# A nanobody against an S4 domain-containing protein

An arginine in a proline-rich tail is the landmark of this site on the target, an RNA-binding S4 domain-containing protein from Sphingomonadales. The site also takes in a short helix and several strands, and the binder is a nanobody. All structures and binding changes here are computed from modelled interfaces, not measured.

Target sequence: MRLDLLLCRLRFVKSRSQAQRWIGEGHMRLNGQRALRADCAIKAGDVLTLPVGHAVRVVAIDALPERRGPPAEARAHYRELDARNPAAIAGASETRGPATP

Starting nanobody: QVQLVESGGGLVQAGGSLRLSCAASGRTDSIYFMGWFRQAPGKERESVAAIWWFGDVTHYADSVKGRFTISRDNSKNTVYLQMNSLKPEDTAVYYCAALKYNSDSPSGLVLYWGQGTQVTVSS

Backbone model:
Amino acid sequence: MRLDLLLCRLRFVKSRSQAQRWIGEGHMRLNGQRALRADCAIKAGDVLTLPVGHAVRVVAIDALPERRGPPAEARAHYRELDARNPAAIAGASETRGPATP
Amino acid sequence: QVQLVESGGGLVQAGGSLRLSCAASGRTDSIYFMGWFRQAPGKERESVAAIWWFGDVTHYADSVKGRFTISRDNSKNTVYLQMNSLKPEDTAVYYCAALKYNSDSPSGLVLYWGQGTQVTVSS
Repeated sequence: MRLDLLLCRLRFVKSRSQAQRWIGEGHMRLNGQRALRADCAIKAGDVLTLPVGHAVRVVAIDALPERRGPPAEARAHYRELDARNPAAIAGASETRGPATP
Repeated sequence: QVQLVESGGGLVQAGGSLRLSCAASGRTDSIYFMGWFRQAPGKERESVAAIWWFGDVTHYADSVKGRFTISRDNSKNTVYLQMNSLKPEDTAVYYCAALKYNSDSPSGLVLYWGQGTQVTVSS
């Protein structure tokens, strides 16, 4: 899915034109790399770093949206991660492996 | 599926240093972060340090700041924990953990654990 379309459908911006301008500012990252093209391909499992004012939002994409639906529908497609709080992420995650508590 | 293998644990005197390693193998695509947790006898497992896979963000528990350093080698899917100025209270089993997207999971995110490595700091 195109990055500009994803941002619009998930309600991070009001329109694809606003998404294209935001991408063009050069401060977004896709999987840690600068995203400069509106047509960057997004898939489930990708991570977006979105600039919001002087802070950033780290957004893990769980599913690709089929439309721009209501806010609650949009939020069902992604999670915000707080990279500064691995304990909270661990407590909220399914676990696997030999030392699984 | 991801397998994590810790190494570098052992017995060391207080004030000493150890370097832990954790190698990830298997399906290592879409790892979000890797890090270290520890569990002392009779205590709950606690976060020690983590490094974000896509960026420069690191996190440290207050009890280890200034003494421990997490780093990674992207070419080997390996993270390291350099532990300096060790104290007896650092004695624990240290577990490597990796958070990864897994399309086979209903939640989409899975935290994988290694088997752990013992660190013992004698006074």

Residues are numbered sequentially along each chain, not by an antibody scheme. Every mutation is in the nanobody, and each mutant is compared with the parent sequence, meaning the best design up to that point.

## CDR1, CDR2 and the target's strands and helix

Is binding predicted to be tighter or looser after W52→F? Looser. In CDR2, W52 rests against the target's L81 and A83, and with phenylalanine the model cannot place the nanobody reliably. The smaller ring probably covers this nonpolar patch less well, and it also lacks tryptophan's hydrogen-bond donor.

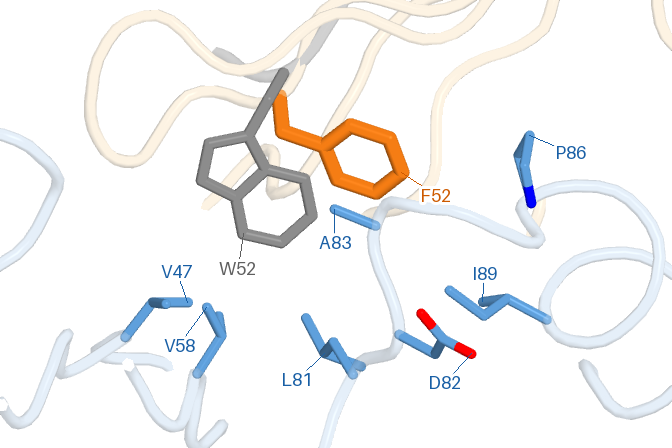
W52→F, with the old side chain in gray, the new one in orange and target residues, including L81, A83 and I89, in blue. In every panel, a dashed line is a polar contact in that particular model; the text follows the consensus of the predictions, so the two can differ.

How does Y32→H alter the nanobody's predicted recognition of the target? It is essentially unchanged, so the parent sequence stays. Y32, in CDR1, hydrogen-bonds to the backbone of the target's G45 and touches G45, V47, A60 and L81. Histidine keeps only V47, while the nanobody's F37 picks up the target's P86. A smaller ring seems to be enough here.

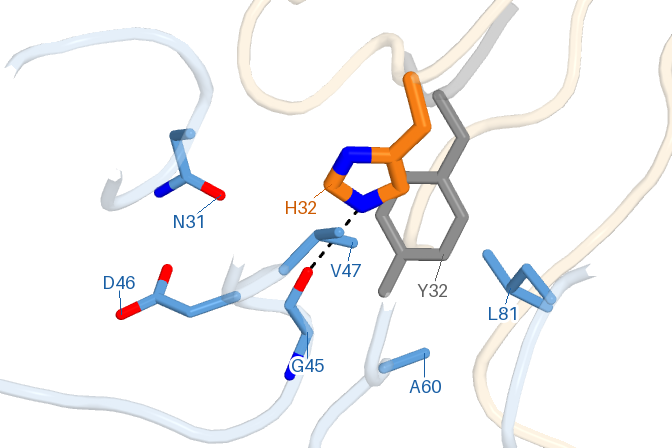
Y32→H beside the target's G45, V47, A60 and L81.

Is F54→V expected to improve binding, or is it a liability? Neither, and it is not kept. This CDR2 position trades the target's N31 and V47 for R29, P51 and V56. CDR1 adjusts too: D29 hydrogen-bonds to the target's Q33, and Y32 swaps its backbone partner from G45 to N31 while leaving A60 and L81. The gains and losses appear to balance.

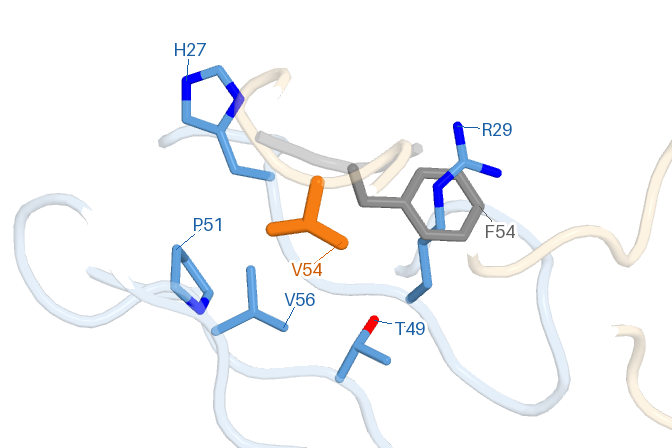
F54→V near the target's R29, P51 and V56, with the old binder laid onto the new pose.

Tighter or looser predicted binding after F33→V, L109→E and V110→D together? Much looser, with no dependable model of the complex. F33 in CDR1 lies on the target's helix at P86 and I89, while in CDR3, L109 meets the target's R79 and V110 meets E94 and R96. Shrinking a ring and charging two nonpolar positions could each do harm, and this mutant cannot separate them.

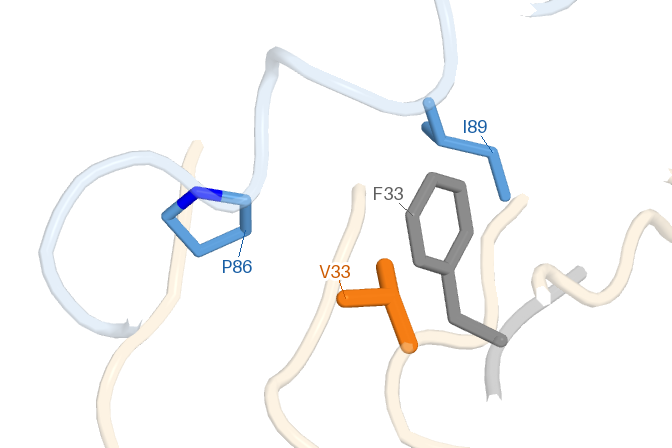
F33→V with the target's P86 and I89.

## CDR3 and the target's tail

What does L111→A do to modelled recognition? Recognition worsens. L111, in CDR3, sets its side chain against the target's A90 and T95, and its backbone hydrogen-bonds to the backbone of E94 and R96. The mutant's binding mode is uncertain. Alanine could still make those bonds, so the likelier problem is lost nonpolar bulk.

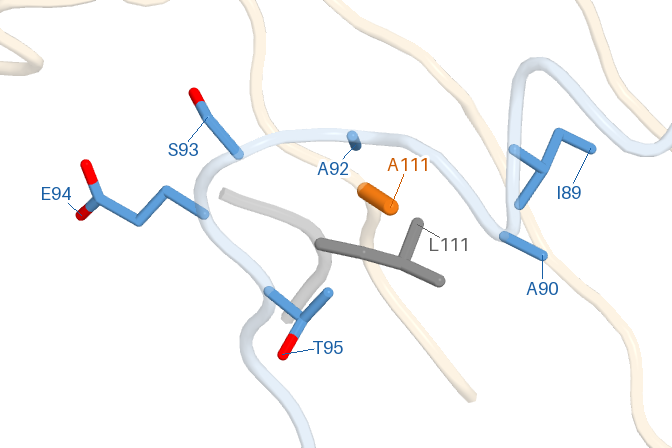
L111→A near the target's I89, A90, E94 and T95.

Does Y112→I improve predicted binding, or is it a liability? It is a serious liability. Y112 in CDR3 lies against the target's R96, and the isoleucine mutant yields no trustworthy arrangement. A flat aromatic ring is a good partner for arginine's positive charge, something a branched aliphatic side chain presumably cannot replace.

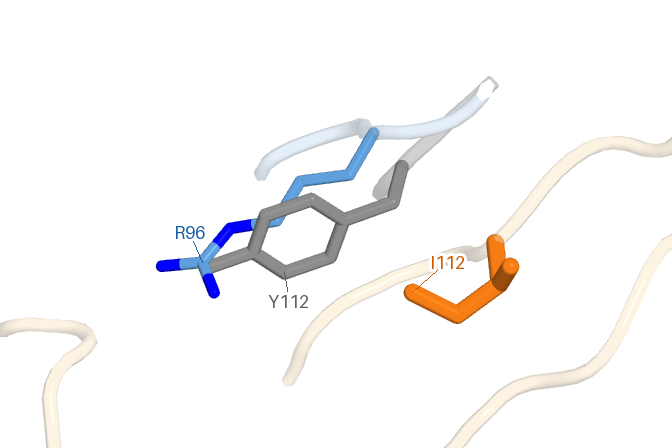
Y112→I next to the target's R96.

Should binding be tighter or looser after L111→F? Tighter, by prediction, and this mutant becomes the parent sequence. Phenylalanine preserves the backbone bonds to the target's E94 and R96, keeps A90 and exchanges T95 for I89. Taken with the alanine result, this suggests that a large hydrophobe fills the space beside the helix best.

CDR1 shifts as well and may contribute. S30 now hydrogen-bonds to the backbone of the target's N31. Y32 gives up its G45 bond and its contacts with A60 and L81, bonding instead to the G32 backbone and touching V58.

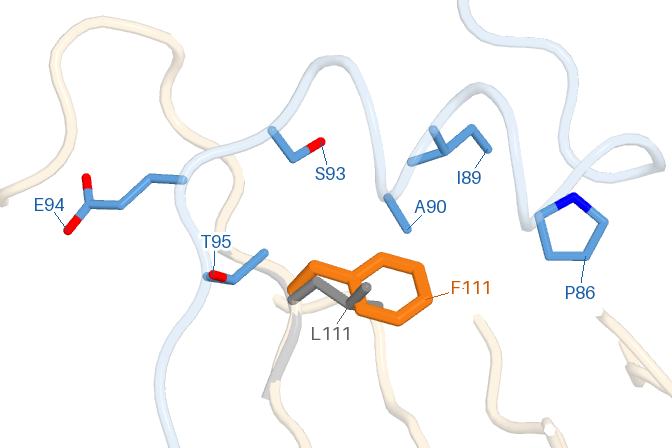
L111→F near the target's I89, A90 and T95, with the old binder laid onto the new pose.

How does G108→L alter recognition in the model? It worsens. G108 in CDR3 only grazes the target's G45 and V47, whereas leucine reaches D62, an acidic and unpromising partner. S30 loses its new bond, and Y32 returns to the target's G45, A60 and L81. The added bulk seems to undo the arrangement just gained.

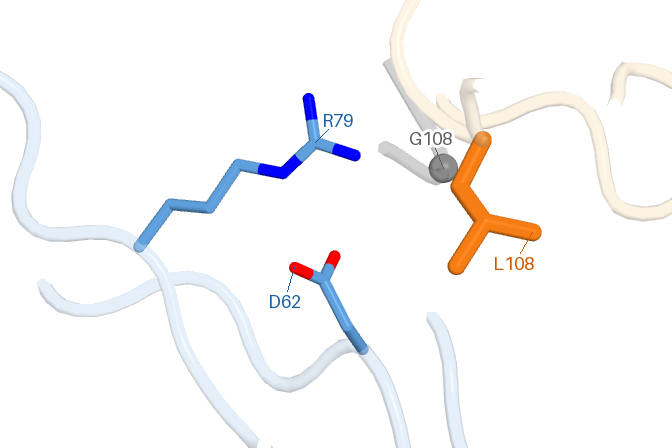
G108→L with the target's D62 and R79, the old binder laid onto the new pose.

## Around the target's N31 and E94

Is Y101→N a predicted improvement or a liability? A liability. Y101 in CDR3 hydrogen-bonds to the target's N31 and leans on N31 and V47. Asparagine keeps that bond and adds one to the G45 backbone, but the ring's packing goes, and Y32 loses its G32 bond and V58 contact. Extra hydrogen bonding apparently does not repay the lost surface.

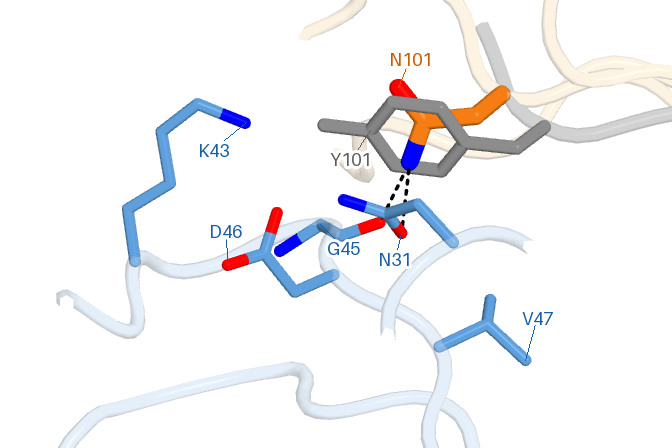
Y101→N near the target's N31, G45 and V47.

Does the model expect tighter or looser binding after Y32→R? Far looser, and it cannot settle on a bound position. In this parent sequence, Y32 bonds to the backbone of the target's G32 and sits against G32, V47 and V58. Histidine is tolerated in the earlier background, so the trouble is plausibly a long, charged chain over the valines.

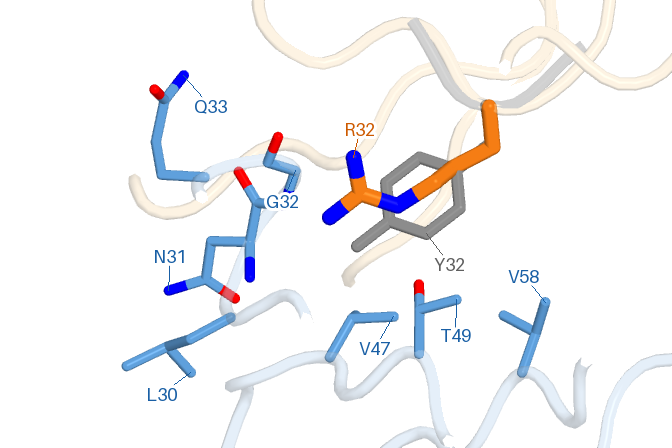
Y32→R near the target's G32, V47 and V58, with the mutant laid onto the earlier design's pose.

How do F54→L, S105→D and Y112→K jointly alter predicted recognition? It worsens sharply, leaving the docking in doubt. Beforehand, F54 touches the target's R29, S105 in CDR3 hydrogen-bonds to E94, and Y112 lies on R96. The mutations put acid beside acid and base beside base, so repulsion is a reasonable suspect, but no single one can be blamed.

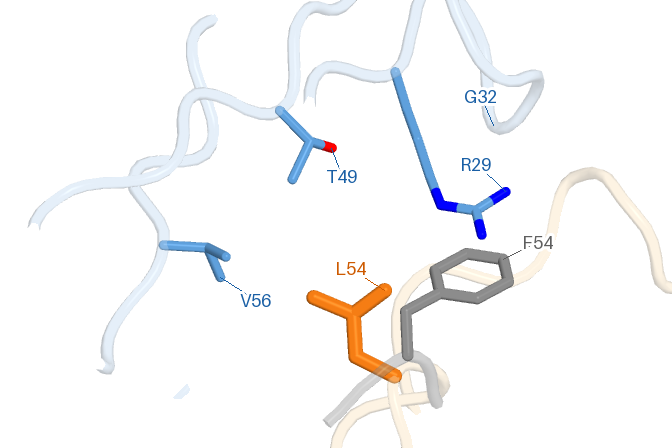
F54→L near the target's R29, G32, T49 and V56, with the mutant laid onto the earlier design's pose.

Does S105→H help computed binding, or hurt it? It hurts. Serine's hydrogen bond to the target's E94 gives way to simple contact with the histidine, and the nanobody's V110 loses touch with E94. A small hydroxyl probably meets this carboxylate without crowding its neighbours.

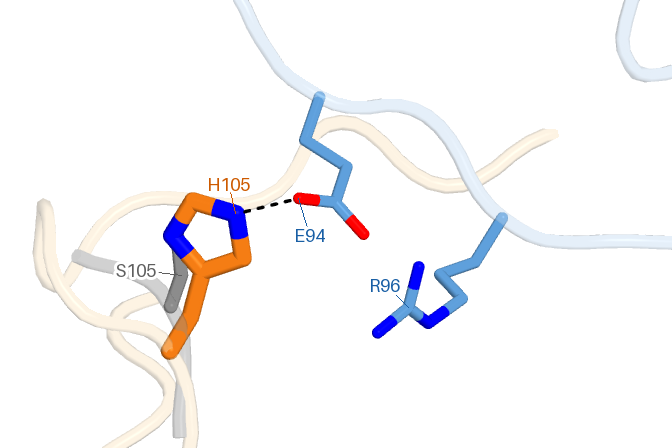
S105→H beside the target's E94 and R96.

## The CDR3 turn and the edge of CDR1

Tighter or looser after D29→S, V57→T and S107→G together? Tighter in the prediction, and all three pass into the parent sequence. Position 29 in CDR1 skims the target's Q33 before and after. In CDR2, V57 has no consistent partner and threonine just brushes the target's A83. In CDR3, slight contacts of S107 with the target's G45, V47, A60 and R79 give way to a hydrogen bond from the glycine backbone to R79. W52 loses a contact with the target's V58. Glycine's flexibility may help the loop, but the credit belongs to the set.

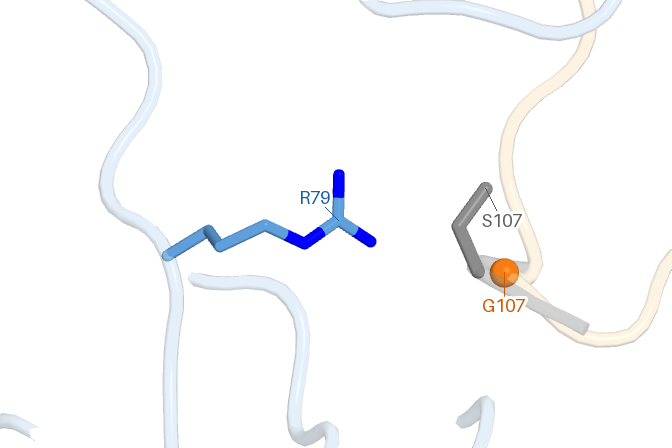
S107→G beside the target's R79.

What happens to predicted recognition with G108→A? It worsens. Alanine makes firmer contact with the target's G45, but G107 loses its bond to R79, and the nanobody's F37 leaves the target's A90. Since both a methyl group and a leucine cost something here, the loop probably needs glycine's compactness or backbone freedom.

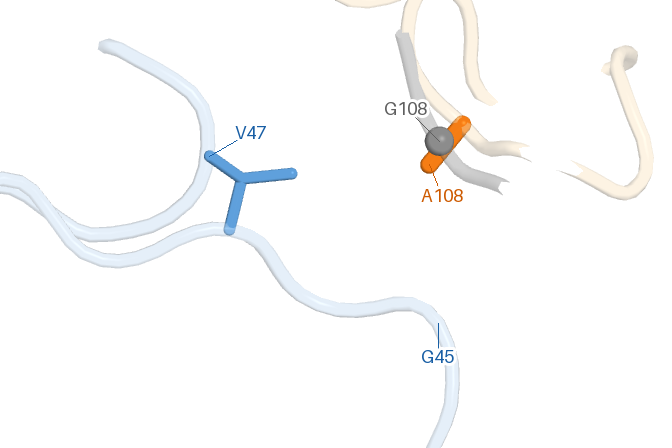
G108→A with the target's G45 and V47.

Does S29→L improve modelled binding, or is it a liability? It improves binding and is carried forward. Serine and leucine alike make only glancing contact with the target's Q33, so the contacts do not explain the gain.

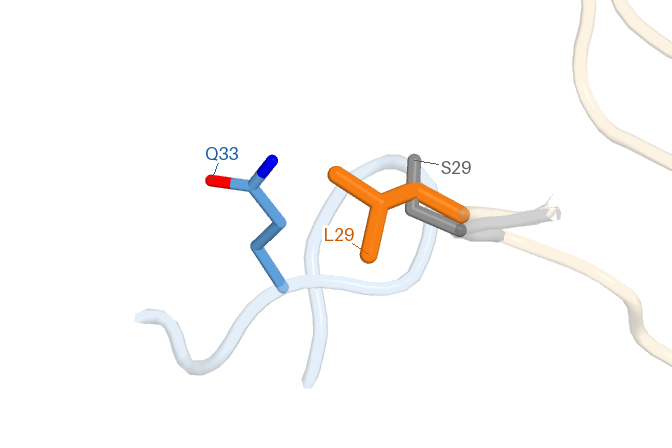
S29→L near the target's Q33.

## Both ends of the interface

Is predicted binding tighter or looser after Y101→E? Much looser. Tyrosine bonds to the target's N31 and covers N31 and V47, while the glutamate mutant has no convincing bound structure. Like asparagine, glutamate gives up the ring, and its charge near the target's V47 and D46 may explain the heavier penalty.

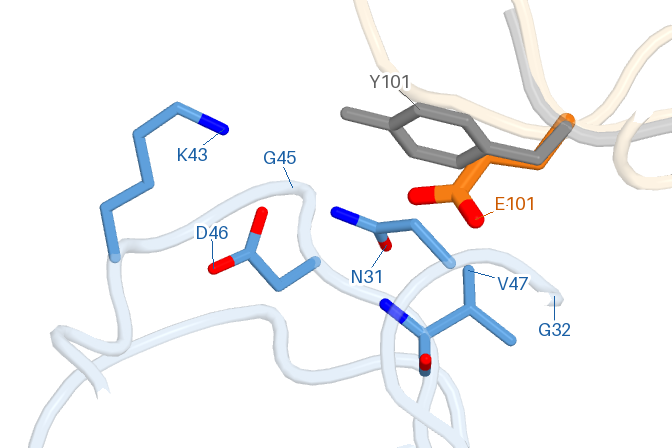
Y101→E near the target's N31, D46 and V47, with the mutant laid onto the earlier design's pose.

How does V110→Q alter computed recognition? It worsens greatly, and the nanobody's placement becomes unreliable. V110 nestles against the target's E94 and R96, right beside the backbone pairing made by F111. Although those partners are charged, their carbon stems may suit a compact hydrophobe better than a flexible polar chain.

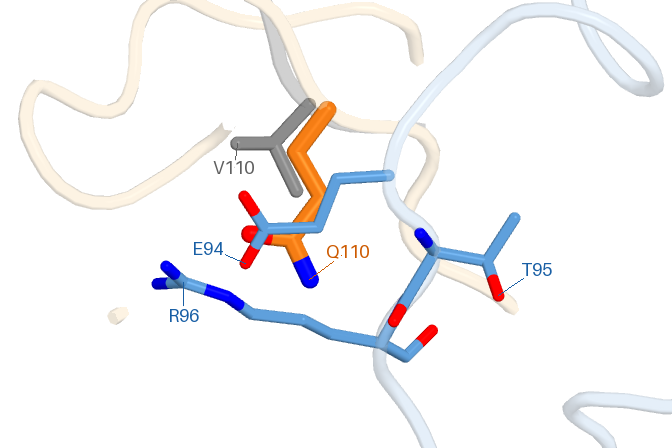
V110→Q near the target's E94, T95 and R96, with the mutant laid onto the earlier design's pose.

Is F54→E expected to be an improvement or a liability? A major liability. F54 here spans the target's R29, G32 and T49. Glutamate forms a salt bridge with R29 but gives up that packing, and the nanobody's F37, R45 and W52 lose the target's A90, P101 and L81, respectively. Given the earlier tolerance of valine, nonpolar contact seems to matter more than charge pairing.

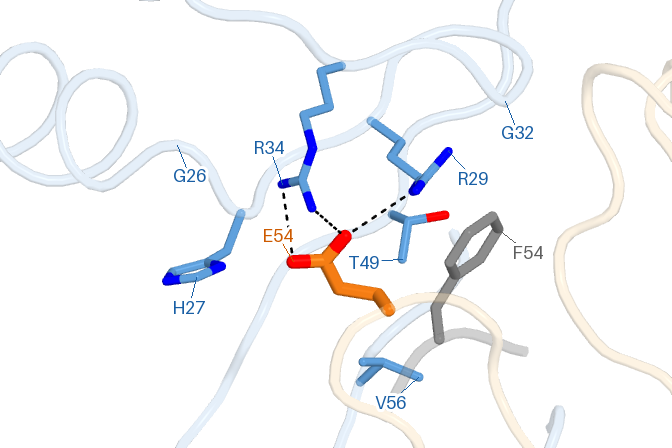
F54→E near the target's R29, G32 and T49.

Tighter or looser predicted binding after S30→G? Looser. S30 hydrogen-bonds to the backbone of the target's N31, whereas glycine only skirts N31 and G32. The nanobody's L29 settles against the target's Q33, but that apparently cannot make up for the missing bond or a floppier CDR1.

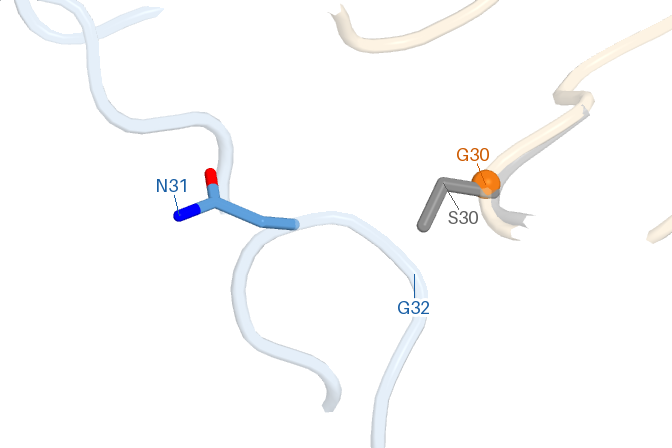
S30→G with the target's N31 and G32.

## The whole interface

The best design carries D29→L, V57→T, S107→G and L111→F. It is predicted to bind far better than the starting nanobody, and its interface is modelled with confidence.

Final nanobody: QVQLVESGGGLVQAGGSLRLSCAASGRTLSIYFMGWFRQAPGKERESVAAIWWFGDTTHYADSVKGRFTISRDNSKNTVYLQMNSLKPEDTAVYYCAALKYNSDSPGGLVFYWGQGTQVTVSS

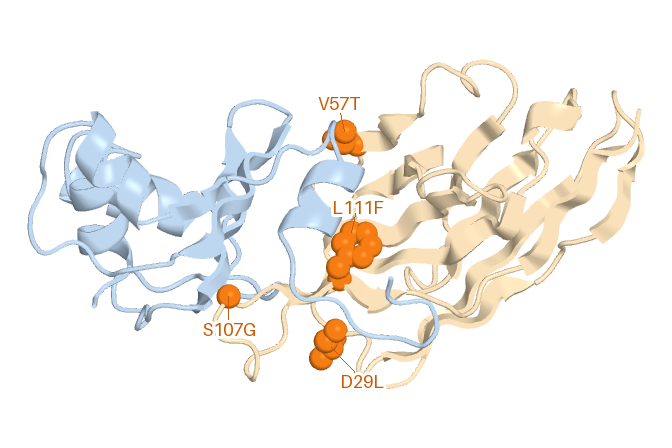
The final complex, with the target in pale blue, the binder in pale orange and side chains that differ from the start as orange spheres.

Along the target's tail, the predictions favor backbone pairing from the nanobody's F111, W113 and G114 to the target's E94, R96 and A99. Around that pairing they favor a compact hydrophobe at nanobody position 110, an aromatic ring at 112 against R96, and a small hydroxyl at 105 for E94. The nanobody's D104 adds a salt bridge to R96, though no mutant tests it.

At the target's helix and the nearby L81 and A83, the models favor large nonpolar groups, with phenylalanine at nanobody position 111 and tryptophan at 52. Around the target's R29, N31 and V47, they favor a ring at 32, a nonpolar residue at 54, tyrosine at 101 and serine at 30. They also favor glycine at 108 and, for unclear reasons, leucine at 29. Glycine 107 and threonine 57 are supported only as part of a combined change.

The predictions argue against shrinking nanobody residues 52 or 111, enlarging 105 or 108, losing the ring at 101 or 112, making 110 polar, or introducing charge at 32, 54 or 101. On this target, a new hydrogen bond or salt bridge is not expected to pay for the nonpolar contact it displaces.